User: The target is a Pseudomonas transposase family protein. Its site is largely greasy loops and helix faces, interrupted by arginines and exposed backbone. How does a binder cover that much hydrocarbon while accommodating the polar groups?

The target sequence is: MHDVNTFLPFWEGFSVIGIRPDGEALLIDLIPNPRRFPTCSGCHQPSTTIHEYCQRSIRDLPILGRSVRLNVELRRVECGACGKRMESVSWLDRYSRMTRRLAEAVTQACRRLPTLHVAELFGLHWIACVCWSDEHYKPPWRSYRKLSRSAW

The starting minibinder, 72 residues long, is: SKAFEREMNRRQFVPNAPLIVALLKKNGEGDNEFGGGPLSERQQRYVRIALRMYDSGNWSNEELLRELAAAD

Structure prediction before any mutation:
């Protein structure tokens, strides 16, 4: 059997440690590769000092019609220059609840299709699609009225 | 439009194809570890093409995208 981690160029820096169904969704557990230093999101330099680990639930492209939720272990570093910062992840924008590739796919689809149709294609709640802008979007699990623009 | 939706279906499938192939190889082609029910005819066609390309040793997202487009 092939190791799925050998073939995964899109979750760079992370390893799959579990894949399991959860109702209509597919849950994929990701942990950081222990051989890779986290990159500080403030100064973009590697950091060797890890302050804490945080779990995030991130949506990604559906697999064979099933919505995908990533359970990602992220590292908060203690950066000498920047203080406590979350690591920078090449496939996940800061504060996003979607992978960059999902966000890009949704953005392209929204140029050509009604928002509700796009939500259906990607297994997203339609509210998430309504709240999107070209460069800044809000995940559906956040209060939309409290953080309309600045929070991320 | 149908043409644009087919393009989106291909672009949704291709980035995940390595994972799909790996899981199907792990569980056998007849098993659906995903638990999502029967695959559509299009999904089955995409899976067959991806498995063939994986078995041939020629794997790139660009090549797979072209093969899927030609089959659509």
């Amino acid at each position: 059997m092939h190791d799925v981690n050998t073939f995964l160029p899109f979750w760079e820096g992370f390893s799959v440690i579990g894949i399991r169904p959860d109702g209509e969704a597919l849950l994929i557990d990701l942990i950081p590769n222990p051989r890779r230093f986290p990159t500080c999101s403030g100064c973009h330099q590697p950091s060797t000092t890890i302050h804490e680990y945080c779990q995030r639930s991130i949506r990604d492209l559906p697999i064979l019609g099933r919505s995908v939720r990533l359970n990602v272990e992220l590292r908060r570093v203690e950066c000498g220059a920047c203080g406590k910062r979350m690591e920078s992840v090449s496939w996940l924008d800061r504060y996003s609840r979607m992978t960059r590739r999902l966000a890009e796919a949704v953005t392209q689809a929204c140029r050509r299709l009604p928002t509700l149709h796009v939500a259906e294609l990607f297994g997203l709640h339609w509210i998430a699609c309504v709240c999107w802008s070209d460069e800044h979007y809000k995940p559906p699990w956040r209060s939309y009225r409290k953080l309309s623009r600045s929070a991320w | 439009s149908k043409a644009f939706e087919r393009e989106m279906n291909r672009r949704q499938f291709v980035p995940n194809a390595p994972l799909i192939v790996a899981l199907l190889k792990k569980n056998g082609e007849g098993d659906n570890e995903f638990g999502g029910g029967p695959l559509s005819e299009r999904q089955q066609r995409y899976v067959r093409i991806a498995l063939r390309m994986y078995d041939s040793g020629n794997w790139s997202n660009e090549e797979l995208l072209r093969e899927l487009a030609a089959a659509d």

Expert: In general, it needs side chains that match the surface in shape, plus partners for any polar atoms it buries. Here the binder approaches mainly through its first helix, helped by the following loop and second helix. All structures and binding outcomes here are computed estimates, and none has been measured. Each trial is compared with the working design, meaning the best variant so far.

User: In the binder's first helix, N16 hydrogen-bonds to target R101 and the backbone of L61 and P62, and rests against I63. Would N16M disrupt binding?

Expert: Yes, predicted binding is severely disrupted, so the starting design stays. The variant has no reliable pose. Methionine lacks asparagine's amide, so it probably leaves those polar target groups without a partner.

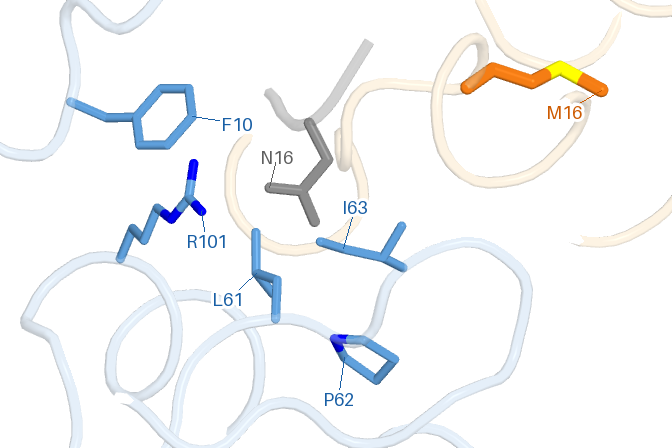
N16M overlaid on the earlier pose near target L61, P62 and R101, with the old side chain gray, the new one orange and target residues blue. Only one of the repeated predictions is pictured each time, with dashes for its possible hydrogen bonds; the text counts only contacts that most of the models share.

User: Binder Q12, a turn away, touches target P62 and hydrogen-bonds to the backbone of L121. Could Q12I cost the binder some grip?

Expert: No, the predicted grip tightens greatly, and Q12I enters the working design. Isoleucine gives up the hydrogen bond but nestles against target P62, L121 and F122, while binder V47 gains contact with target L64. Covering this nonpolar patch seems to be worth more than the lost bond.

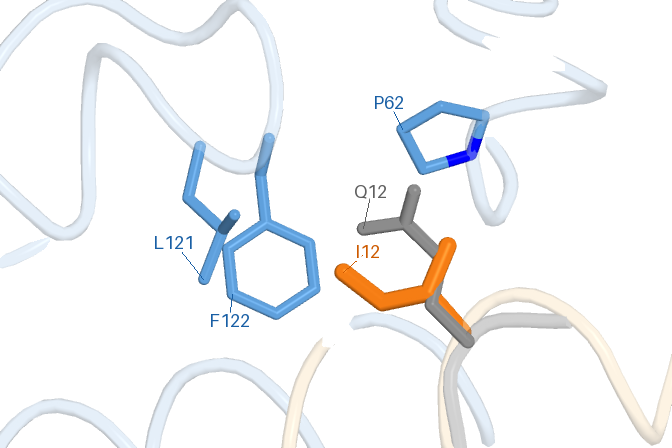
Q12I beside target P62, L121 and F122.

User: Next come R11V, N16L and E33K. Binder R11 grazes target L61 and Q108, N16 makes its hydrogen bonds, and the backbone of loop residue E33 bonds to target R66. How does this variant compare with the working design?

Expert: It is predicted to bind far worse and is dropped. Its placement is uncertain. Leucine, like methionine, cannot replace the side-chain hydrogen bonds at position 16, a plausible cause, though the other mutations may contribute.

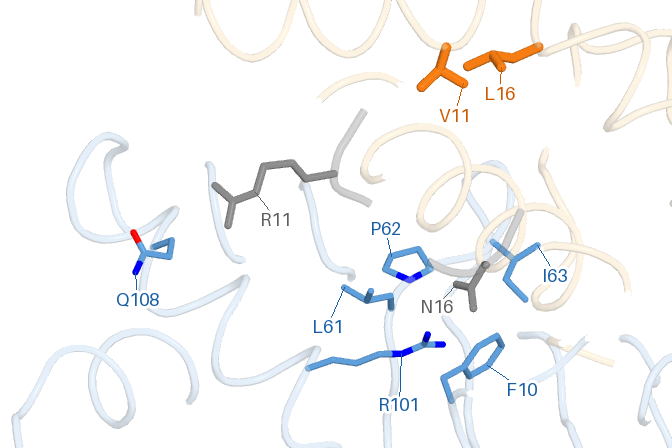
N16L and R11V overlaid on the earlier pose near target L61, P62, R101 and Q108.

User: Binder M8 skims target A105, A109, L121 and F122, L23 leans on target I19, and G36 brushes target R66. Characterise the effect of M8V, L23Y and G36W together.

Expert: Strongly unfavourable: modelled binding suffers, and none is kept. No dependable pose emerges. Valine is a poorer helix former than methionine, and either new aromatic ring might crowd its neighbours, but these effects cannot be separated.

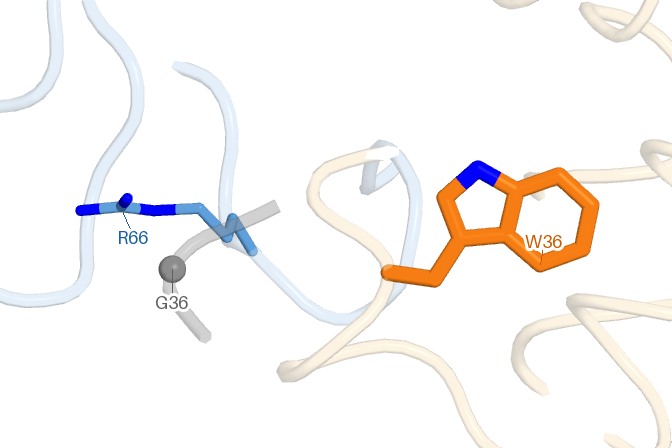
G36W overlaid on the earlier pose beside target R66.

User: I20, on the binder's first helix, sits against target I63 and L64. Would I20Y disrupt binding?

Expert: Yes, computed binding falls sharply, so I20 stays. Tyrosine still reaches both residues, but binder L19 loses target W11 and binder F34 loses target L64. The larger ring may push the surrounding interface out of register.

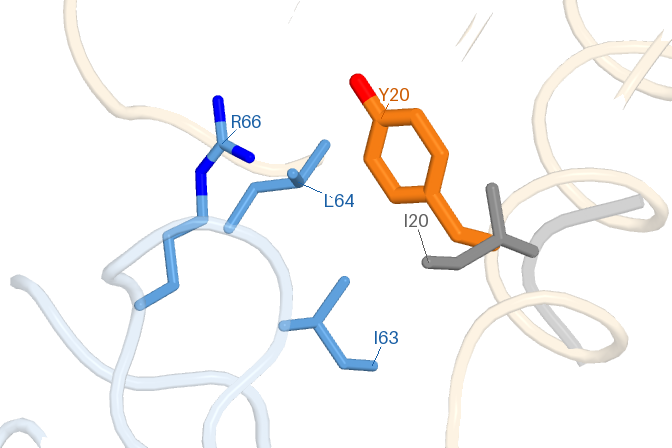
I20Y beside target I63, L64 and R66.

User: Binder S1 lightly touches target L113, L23 meets target I19, and K26 has no stable partner in the working design. Could S1D, L23M and K26A loosen the grip?

Expert: No, the predicted grip stays about as before, and the working design is unchanged. D1 forms a salt bridge with target R112, M23 keeps the contact with target I19, and A26 grazes target H2. Methionine appears an acceptable substitute here, while the new charge pair brings no evident net gain in this combination.

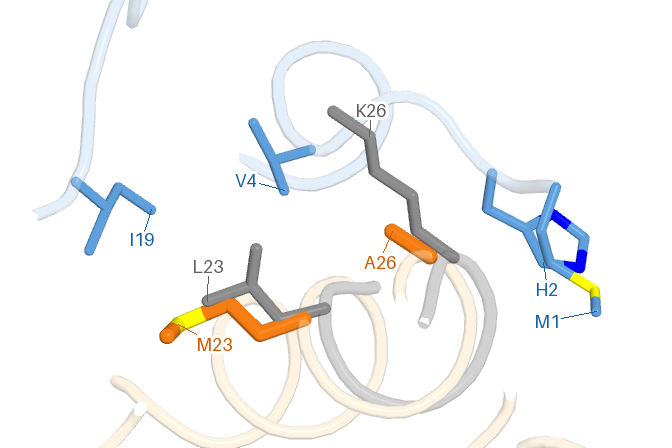
L23M and K26A near target M1, H2, V4 and I19.

User: Binder I12 lies against target P62, L121 and F122. Following I12K, how does the binder compare?

Expert: It is expected to bind far worse, so isoleucine remains. There is no trustworthy pose to inspect, but placing lysine's charge on this nonpolar patch would likely mean shedding water without compensation.

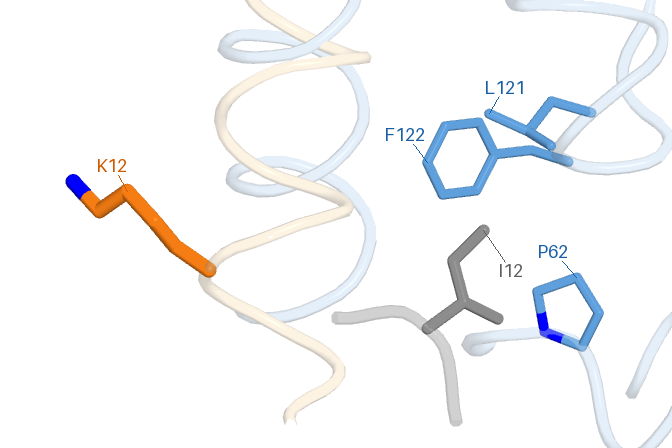
I12K overlaid on the earlier pose near target P62, L121 and F122.

User: In the binder's loop, F34 covers target I63 and L64. What is the effect of F34V?

Expert: Neutral: predicted binding is essentially unaltered, and F34 is retained. Valine holds on to target L64 but loses I63, while binder M8 settles against target A105. A smaller hydrophobic side chain apparently suffices at position 34.

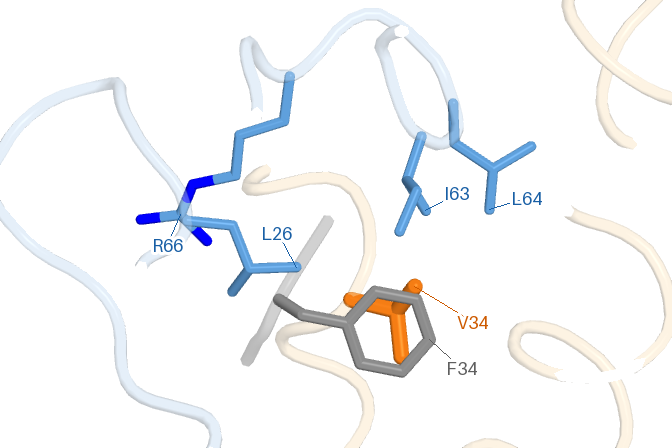
F34V near target L26, I63, L64 and R66.

User: Along the first helix, binder R11 skims target L61 and Q108, L19 contacts target V4, L8 and W11, and L23 meets target I19. Would R11P, L19I and L23V disrupt binding?

Expert: Yes, the prediction is much worse, and all are discarded. The binder cannot be placed with confidence. Proline inside a helix is a natural suspect because it breaks the backbone hydrogen bonding, though the two beta-branched replacements could also spoil the fit.

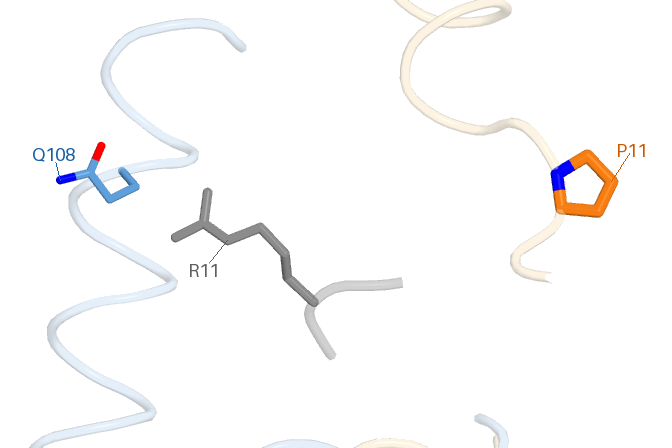
R11P overlaid on the earlier pose beside target Q108.

User: Binder F4 lies across target A109, R112 and L113, L23 touches target I19, and K25 has no consistent contact. Could F4E, L23Y and K25Y cost some grip?

Expert: Yes, the modelled grip loosens greatly, so the working design stands. With no credible pose, the cause is uncertain. Glutamate removes a broad nonpolar face at position 4, but L23Y also appears in an earlier unfavourable combination, and neither is tested alone.

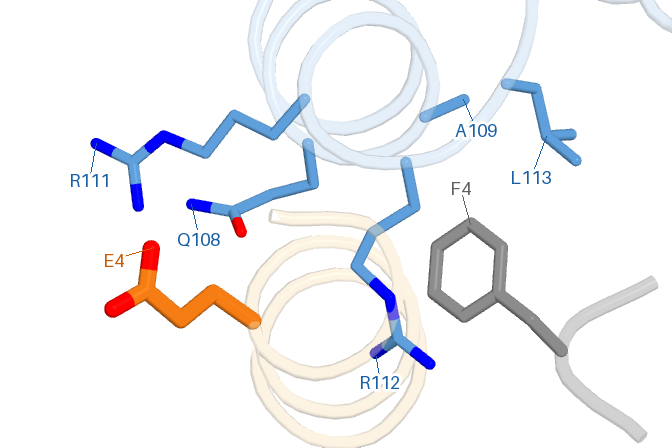
F4E overlaid on the earlier pose near target A109, R112 and L113.

User: Back at binder I12, on target P62, L121 and F122, how does I12T compare with the working design?

Expert: It is predicted to bind far worse and is not kept. Its pose is unresolved. Threonine is beta-branched like isoleucine but shorter and polar, which suggests that branching alone cannot satisfy this patch.

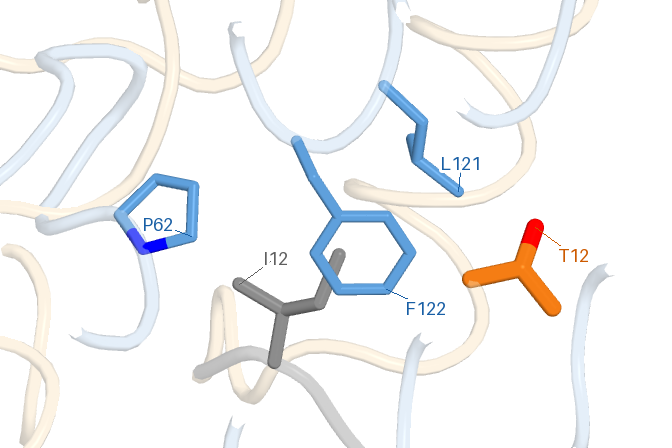
I12T overlaid on the earlier pose near target P62, L121 and F122.

User: N9, in the binder's first helix, only just reaches target L121. Characterise the effect of N9Q.

Expert: Neutral: computed binding is about the same, so N9 stays. The longer glutamine rests more fully on target L121, and binder M8 gains contact with target A105. These additions seem too peripheral to matter.

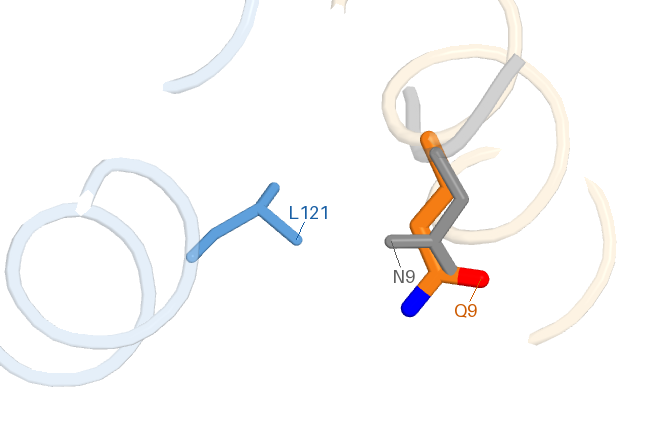
N9Q beside target L121.

User: Binder loop residue G37 has no lasting contact with the target. Would G37M disrupt binding?

Expert: No, it enhances predicted binding, and G37M joins Q12I in the working design. Methionine merely brushes target R66, so the contacts hardly explain the gain. Replacing glycine might restrict the loop's flexibility, but that is conjecture.

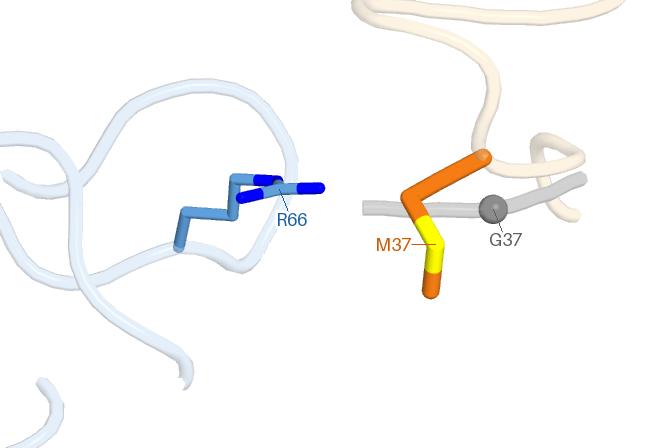
G37M beside target R66.

User: With M37 in place, binder I12 still meets target P62, L121 and F122. Could I12T weaken the grip in this background?

Expert: Yes, the predicted grip again loosens greatly, and I12 stays. This time there is a pose, in which threonine keeps target P62 but loses L121 and F122. That supports the idea that position 12 needs enough hydrocarbon to span the patch.

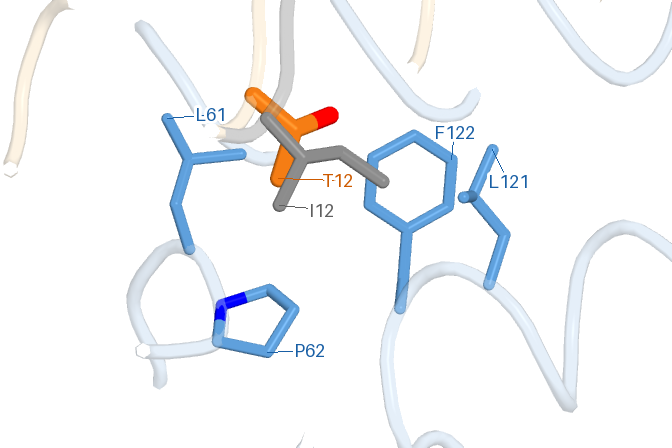
I12T near target L61, P62, L121 and F122.

User: Binder N16 now hydrogen-bonds to target R101 and the L61 backbone and touches I63. Binder G35 grazes target R66, and E63, in the binder's third helix, has no regular target contact. Following N16Y, G35L and E63K, how does the binder compare?

Expert: It is predicted to bind better, and all three enter the working design. Y16 keeps both hydrogen bonds while pressing against target F10, W11, L61, P62, I63 and R101. L35 skims target I19, P21 and L26, and K63 still has no partner.

Nearby contacts shift too. Binder I12 gains target L61, binder P15 trades target L61 for F10, and binder L23 gains target V4, while binder F34 and Y54 lose target L26 and F7, respectively. Tyrosine plausibly helps by adding nonpolar surface while still hydrogen-bonding, unlike methionine or leucine, but this trial does not isolate it.

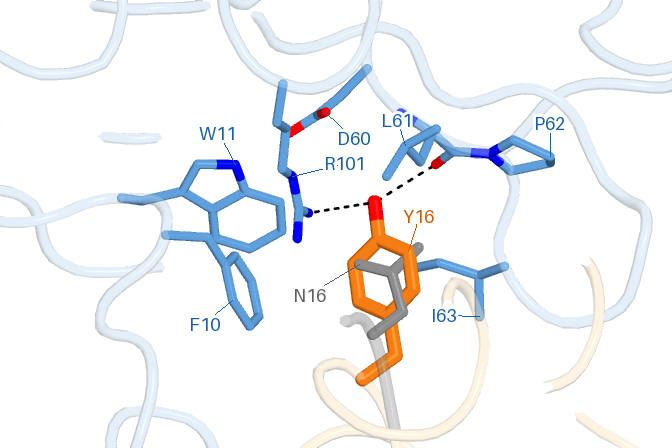
N16Y among target F10, W11, L61, P62, I63 and R101.

User: Binder F34 still covers target I63 and L64. Characterise the effect of F34Y.

Expert: Unfavourable: predicted binding suffers, so phenylalanine stays. Tyrosine touches the same residues, while binder K25 loses contact with target H2. The local contacts offer no clear explanation, though the hydroxyl may be poorly accommodated in nonpolar surroundings.

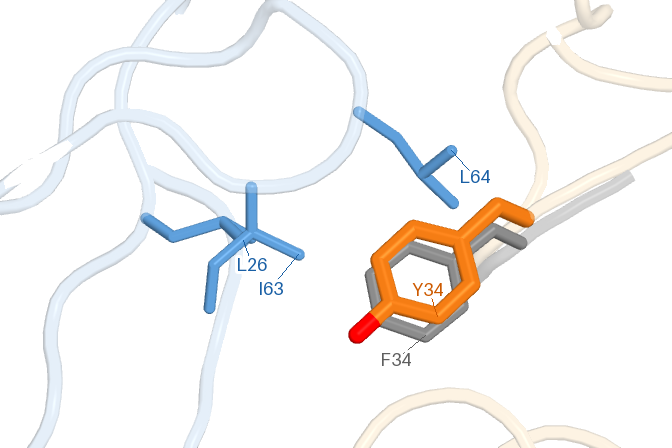
F34Y near target L26, I63 and L64.

User: Which design ranks highest overall?

Expert: The one carrying Q12I, N16Y, G35L, G37M and E63K. It has a confidently modelled interface and is predicted to bind far better than the start.

Its sequence is: SKAFEREMNRRIFVPYAPLIVALLKKNGEGDNEFLGMPLSERQQRYVRIALRMYDSGNWSNEKLLRELAAAD

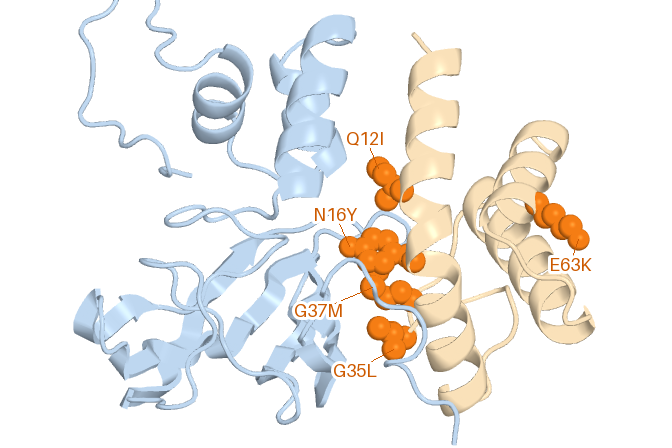
The whole final complex, with the target pale blue, the binder pale orange and side chains that differ from the start as orange spheres.

User: What does this target want from a binder?

Expert: The predictions favour a mostly hydrophobic first helix, with the clearest demands at binder positions 12, 16 and 20. At 12, isoleucine bridges target P62 and F122 and far outranks glutamine, lysine and threonine. Position 16 appears to need hydrogen bonds to target R101 and the L61 backbone, which asparagine and tyrosine both supply. At 20, compact isoleucine suits target I63 and L64 much better than tyrosine.

Binder F4, M8, L19 and L23 extend the nonpolar face, although they are changed only in groups, so their individual needs remain uncertain. In the binder's loop, the predictions accept phenylalanine or valine at 34 and prefer methionine to glycine at 37.

They argue against charged or small polar residues at 12, a purely nonpolar side chain at 16, tyrosine at 20 or 34 and, more tentatively, proline at 11 or tyrosine at 23. Overall, they favour covering the target's greasy patches with well-fitted hydrocarbon while keeping partners for the polar groups among them.